The binder covered a surface of the target where arginines and a lysine lay between a polar loop and a partly aromatic patch. The target was a bacterial pyridoxamine 5'-phosphate oxidase putative domain-containing protein, and the binder a 65-residue minibinder. All structures and binding effects here were model predictions, and experiments might show something different.

Target sequence: MLELEDVRKFLSSETGLATISTVQNDGRVLSSIANCGIIRHPLTNEDCVALVSMGKAARLRHVRRGSEMTVAVRRGWNWVAVTGKADLIGPDDQATGIDDEKLRLLLREIYEAAGGEHADFEEYDREMIRSRRAAVLVVPTRIIGNLPNA

Starting binder: DFEEIMEVFDELIDFVEELIDEIEEDGGDDDETRELMKELKEVLDELEEEYDEAEEEEFIDFDFQ

Backbone model:
Amino acid sequence: MLELEDVRKFLSSETGLATISTVQNDGRVLSSIANCGIIRHPLTNEDCVALVSMGKAARLRHVRRGSEMTVAVRRGWNWVAVTGKADLIGPDDQATGIDDEKLRLLLREIYEAAGGEHADFEEYDREMIRSRRAAVLVVPTRIIGNLPNA
Amino acid sequence: DFEEIMEVFDELIDFVEELIDEIEEDGGDDDETRELMKELKEVLDELEEEYDEAEEEEFIDFDFQ
């Protein structure tokens, strides 16, 4: 079956642009777009799919209410989808052991893992604070897809 | 202004969330309560969608393309 390493190889051929899906309160699915990468979870040390999200985005409210998150990437007819529980770390989702400095560095790490090139990181940090961005860390429970020669 | 409007949206969303939580904890499970909860959840979803739409001008601000 597919494993997270297969996802990592697939993502390395794209800039990490993915479709994000969560479940709304009425049971419908909300889909949106984000750049994603694979990092090691800063607290549990597990590999996870990570993205940076605006802190008040509906997708984060869905996760706080118990929605899983699916991250799907396609390249033509090849695709992969990772589903799992999303851990949130941010100004509205504070985590023991992650202070503001560690969060700042975590958000930069996710940016680079998602395929971001060297940015003006001082400007990046200010924007992350302004938009109350959160790190979203999806620990996989299910990986499905159709990849070439997998 | 825009910032004030977005704060009002955020406060409304939080209020509806708190009301839903209170009803889940202390409310009955009769048909009227279940219908009220359904309506509150629909309103919450709509408020969150409107919040996102108002913020969508920032949807990709560190583009990798």
């Amino acid at each position: 079956m597919l494993e997270l390493e297969d996802v990592r190889k697939f993502l390395s051929s794209e800039t990490g642009l993915a479709t994000i899906s969560t479940v709304q309160n009425d049971g419908r699915v909300l889909s949106s777009i984000a750049n994603c990468g694979i990092i090691r979870h800063p607290l549990t040390n597990e590999d996870c799919v990570a993205l940076v999200s605006m802190g008040k985005a509906a997708r984060l409210r869905h996760v706080r209410r118990g929605s899983e998150m699916t991250v799907a990437v396609r390249r033509g007819w090849n695709w992969v989808a990772v589903t799992g529980k999303a851990d949130l770390i941010g100004p509205d989702d504070q985590a023991t052991g992650i202070d503001d400095e560690k969060l700042r560095l975590l958000l930069r790490e996710i940016y680079e893992a998602a395929g971001g090139e060297h940015a003006d990181f001082e400007e990046y940090d200010r924007e992350m604070i302004r938009s109350r961005r959160a790190a979203v860390l999806v620990v996989p429970t299910r990986i499905i897809g159709n990849l070439p020669n997998a | 202004d825009f910032e004030e409007i977005m704060e009002v949206f955020d406060e409304l969303i939080d209020f509806v969330e708190e009301l839903i939580d209170e009803i889940e904890e202390d409310g009955g499970d009769d048909d009227e309560t279940r219908e009220l909860m359904k309506e509150l959840k629909e309103v919450l979803d709509e408020l969150e969608e409107e919040y996102d739409e108002a913020e969508e001008e920032e949807f990709i601000d560190f583009d990798f393309q």

At the start, the binder's first helix presented acidic side chains to target K56, R61 and R65. Its second helix ran from target N25 toward M54, and F62 and F64 in its tail lay against target Y124 and Y111. Each design was made from the best one so far, the incumbent, and compared with it.

For binding to the target, E42S with D52T was predicted to be beneficial. On the second helix, position 42 made no steady contact in either form. D52 had touched target A57 and A58, hydrogen bonding to the A58 backbone, whereas T52 rested on target L30, which may suit its methyl group. Both substitutions were kept.

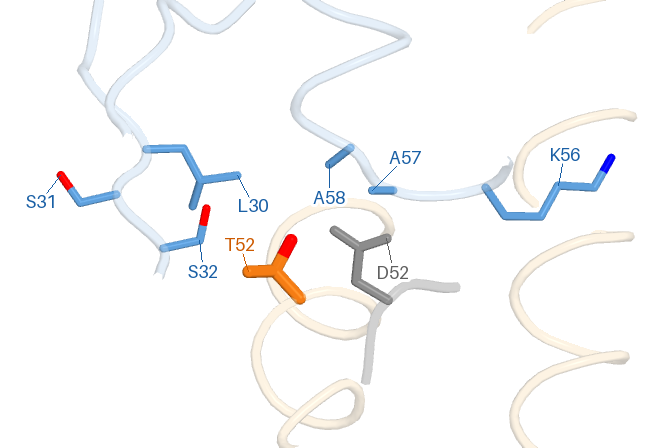
D52T near target L30, A57 and A58, with the old side chain gray, the new one orange and target residues blue. These views use one predicted model apiece and draw its polar contacts as dashes; a bond that most other predictions lack is treated as absent in the text.

Carrying D45N and E49S, the modelled complex appeared far less stable than the incumbent. Binder D45 had hydrogen bonded to the target loop at N25 and D26, while E49 had engaged target Q24 and R28. The variant could not be placed reliably, leaving the cause unclear, and was dropped.

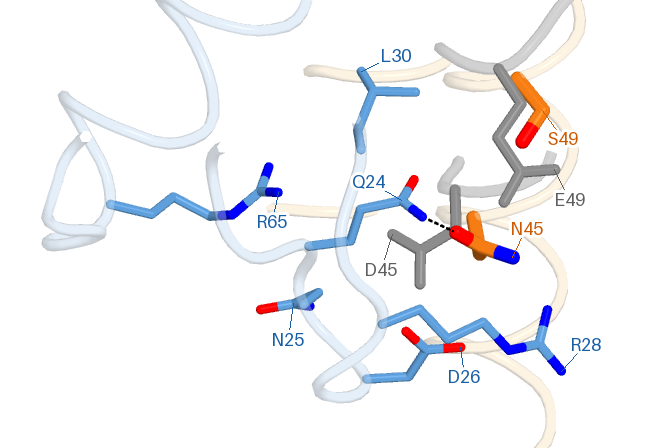
D45N and E49S near target Q24, N25, D26 and R28.

Once D45S and E56Q were made, the binder was expected to grip far more tightly than the incumbent. S45 hydrogen bonded to target D26, where aspartate had brought two negative charges together. Q56, at a previously unengaged position on the second helix, touched target S32 and hydrogen bonded to the target's I33 backbone. Either change could have helped, and both were carried forward.

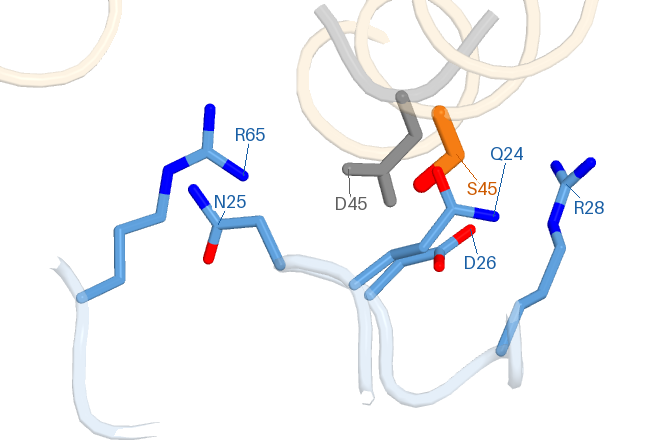
D45S beside target Q24, D26 and R28.

Under D10S and F62M, computed affinity went down sharply. On the first helix, D10 had formed salt bridges with target K56 and R61, which serine cannot make, and in the tail F62 had leaned on target E127. No dependable pose emerged to show which loss mattered, and the incumbent stood.

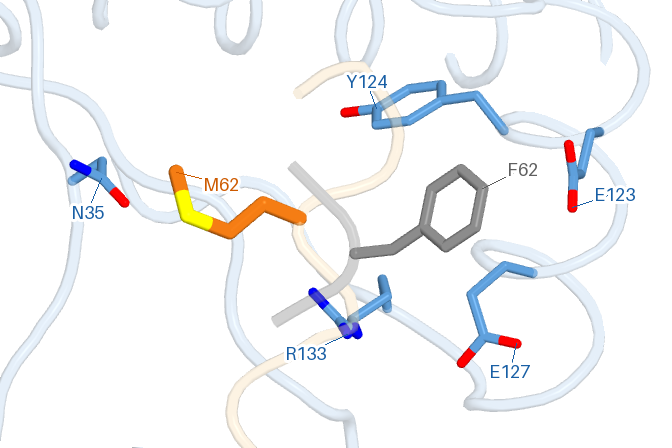
F62M laid onto the earlier pose, near target Y124 and E127.

With the incumbent as the baseline, E46D and D61S left predicted affinity about level. The shorter acid at binder position 46 preserved the salt bridge to target R28, and in the tail D61 had only grazed target N35 and R133, so there was apparently little to lose. The pair was not adopted.

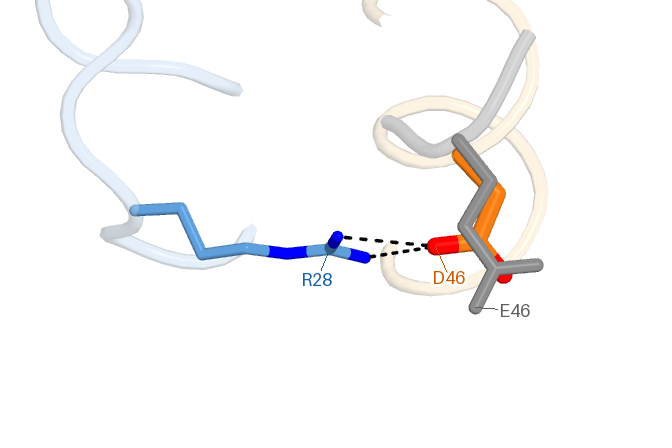
E46D beside target R28.

L44E with E46D was favorable for predicted binding, and this design became the incumbent. On the second helix, L44 had rested against target N25; glutamate hydrogen bonded to it and added a salt bridge to target R65. D46 again paired with target R28. Since E46D had been part of a neutral pair, L44E was the likelier contributor, although binder E48 gave up its own bridge to R65.

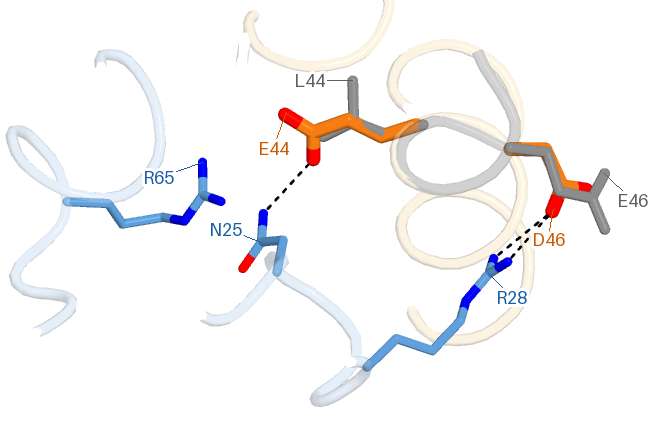
L44E and E46D with target N25, R28 and R65.

For modelled binding, T33V with E48D was strongly detrimental, and neither was kept. Binder position 33 had no steady contact either way. D48 retained target A58 and H62 and gained a salt bridge to R61, but lost glutamate's hydrogen bond to target Q24. The first helix also lost bridges to target K56 and R130, suggesting a wider shift in fit.

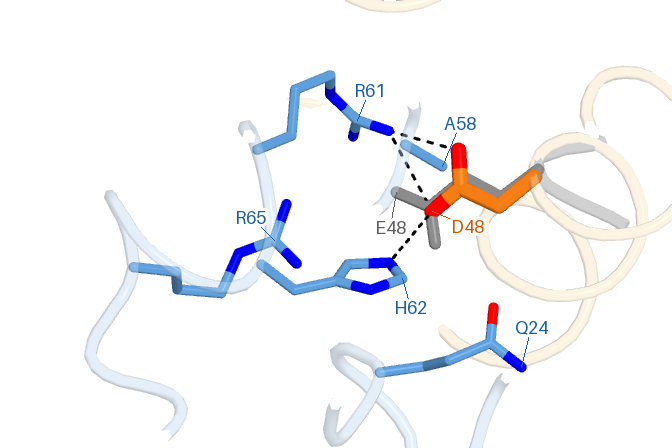
E48D among target Q24, A58, R61 and H62.

With E7D and E58F, the computed complex appeared about as stable as the incumbent, which stayed. D7 gave the first helix a new salt bridge to target K56, while binder position 58 remained unengaged. Binder F64 lost contact with target N35, Y111 and A114, perhaps offsetting the gain.

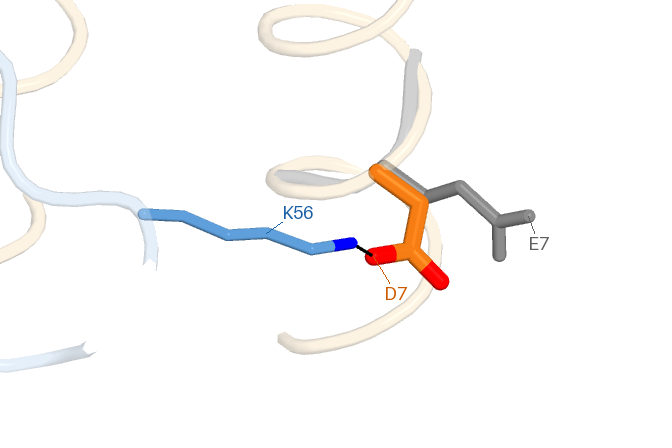
E7D beside target K56.

After S45E and E55M, the binder was predicted to grip far more loosely, and the design was discarded. S45 had fitted against target Q24 and D26, and E55 against target M54 and A57. Putting an acid back beside D26 plausibly caused repulsion, but the variant had no reliable pose, and E55M could also have contributed.

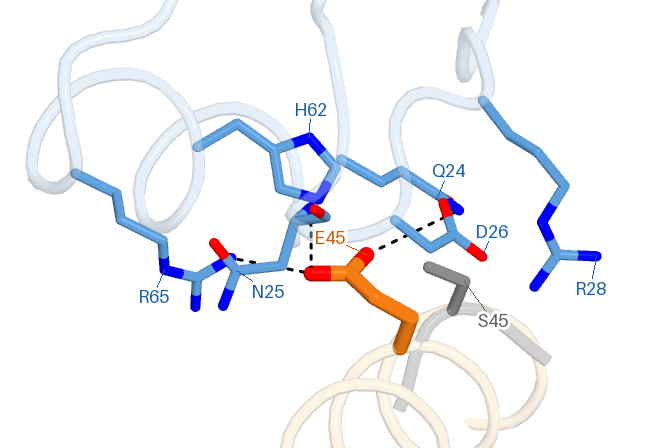
S45E near target Q24, N25 and D26.

Under F15A and E25A, predicted affinity held steady. Neither position on the binder's first helix made steady contact with the target before or after, which probably explains why trimming them mattered so little. The incumbent was retained.

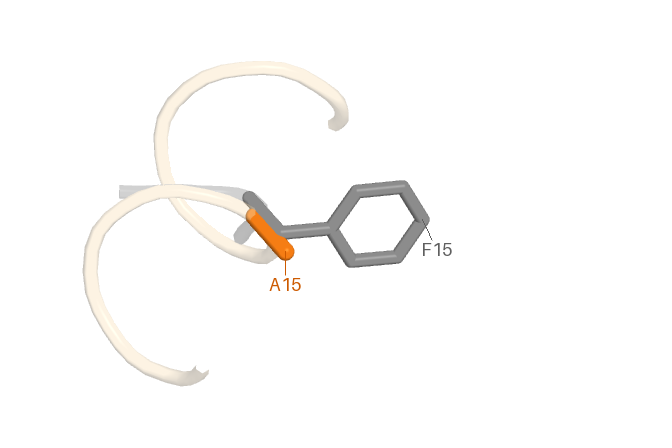
F15A, with no target residue close enough to be drawn.

Relative to the incumbent, E3Q and E49M kept computed affinity at baseline and were not taken forward. Binder E3 lost its salt bridge to target R130, and E49 its bridge to target R28. M49 instead lay against target Q24, R28 and L30, so packing may have made up for the lost charge pairing.

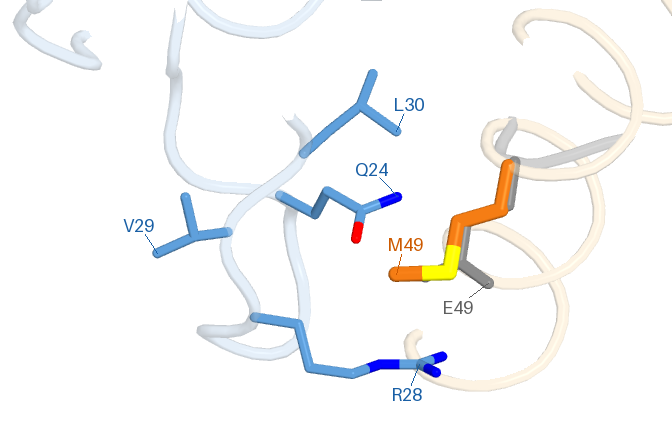
E49M against target Q24, R28 and L30.

E17Q with E49L was neutral for predicted binding, leaving the incumbent in place. On the first helix, Q17 made a hydrogen bond to target R65 in place of salt bridges to R61 and R65. Binder position 49 exchanged its bridge to target R28 for nonpolar contact with target L30. Neither charge seemed essential.

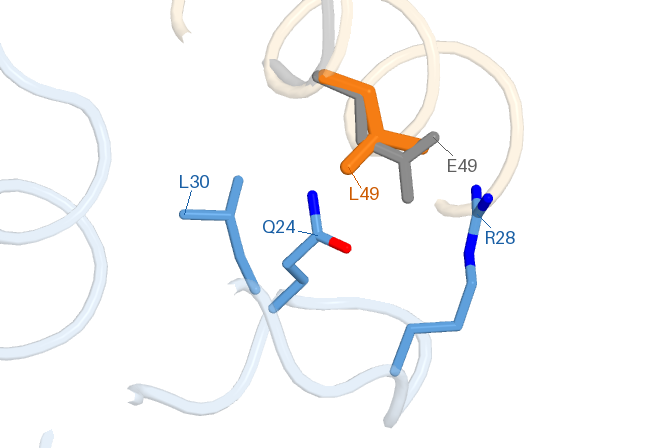
E49L near target Q24, R28 and L30.

For binding to the target, E49R with F62Y was computed to be detrimental, and the pair was rejected. R49 hydrogen bonded to target Q24 and the V29 backbone but put a positive charge near target R28. F62 had packed against target Y124 and M128, whereas the more polar tyrosine only brushed target R133. Repulsion, lost packing or both could have been responsible.

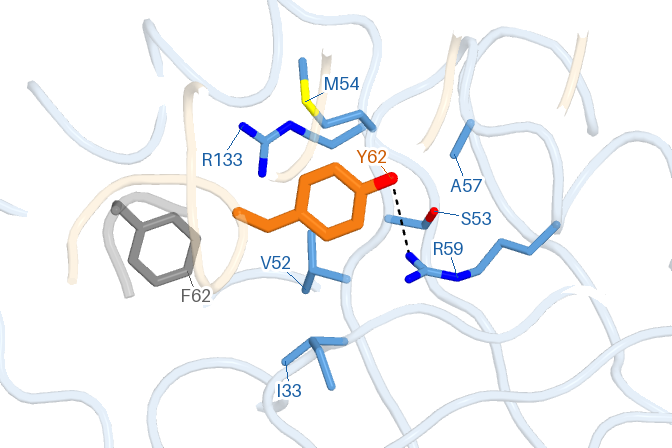
F62Y with the old binder laid onto the new pose, near target I33, M54 and R133.

Carrying I20V and F62Q, the modelled complex appeared far less stable than the incumbent and was set aside. On the first helix, I20 had made only glancing contact with target N25, while F62 had covered target Y124 and M128. Losing the aromatic ring seemed the likelier cause, though no trustworthy pose was available to confirm it.

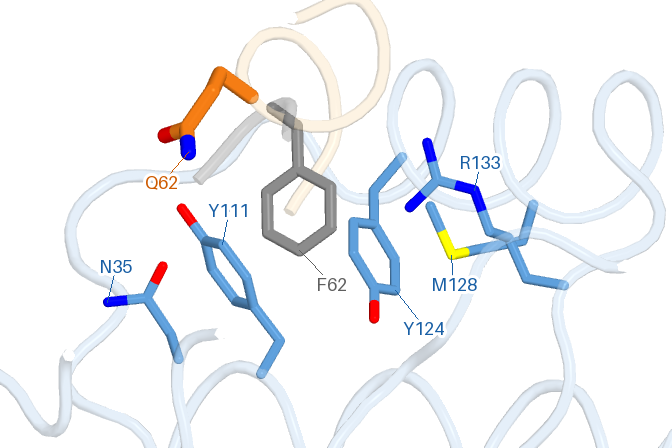
F62Q laid onto the earlier pose, near target Y124 and M128.

Once E48Q and T52V were made, the binder was expected to hold the target more loosely, so neither was kept. Q48 still met target A58 and H62 but lacked the hydrogen bond to target Q24. V52 rested on target L30 as threonine had. The contacts pointed toward position 48, without excluding a role for the threonine hydroxyl.

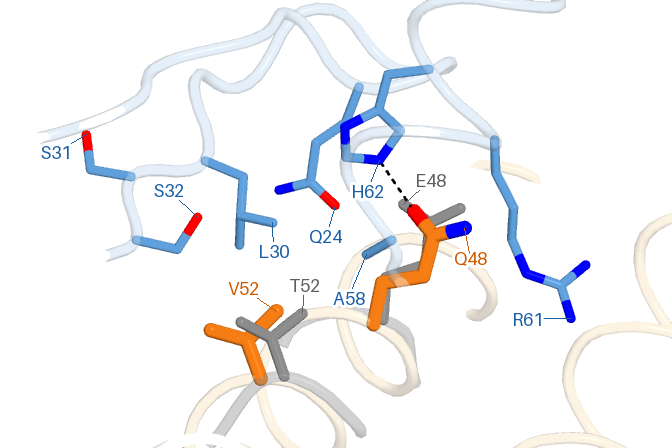
E48Q and T52V with target Q24, L30, A58 and H62.

Under D10S and E48Y, predicted affinity fell steeply, and the incumbent remained. S10 offered a hydrogen bond to target R61 in place of salt bridges to K56 and R61. Y48 packed broadly and also bonded to target R61, but lost the hydrogen bonds to target Q24 and H62. Binder Q56 came away from target S32 and I33, so the damage may have been spread across the interface.

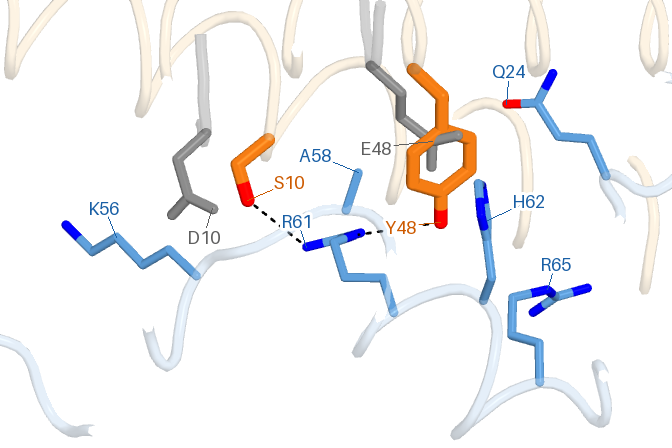
E48Y and D10S among target Q24, K56, R61 and H62.

The best design overall carried E42S, L44E, D45S, E46D, D52T and E56Q. It was predicted to bind far better than the start, with a confidently modelled interface.

Final binder: DFEEIMEVFDELIDFVEELIDEIEEDGGDDDETRELMKELKSVESDLEEEYTEAEQEEFIDFDFQ

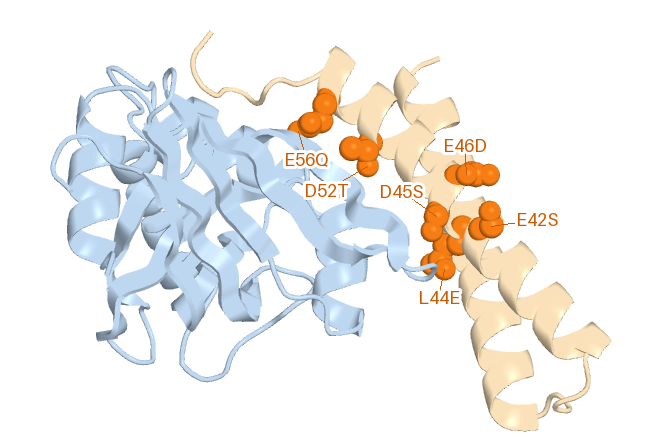
The whole final complex, with the target pale blue, the binder pale orange and side chains that differ from the start as orange spheres.

The predictions favored a binder with acids facing the target's basic residues: D10 and D14 toward target R61, D10 also toward target K56, E44 toward target R65, and either acid at position 46 toward target R28. They preferred glutamate at binder position 48, where it reached both target Q24 and H62. Uncharged polar residues suited the neighboring sites, with a small S45 beside target D26, T52 on target L30 and Q56 at the target's I33 backbone. In the tail, F62 and F64 covered the patch around target Y124, M128 and Y111.

The predictions disfavored designs with an acid at binder position 45, arginine at 49, serine at 10, or any tested replacement of E48 or F62. They tolerated methionine or leucine at 49 and glutamine at 3 or 17. Because substitutions came in pairs, each of these single-position preferences remained an inference.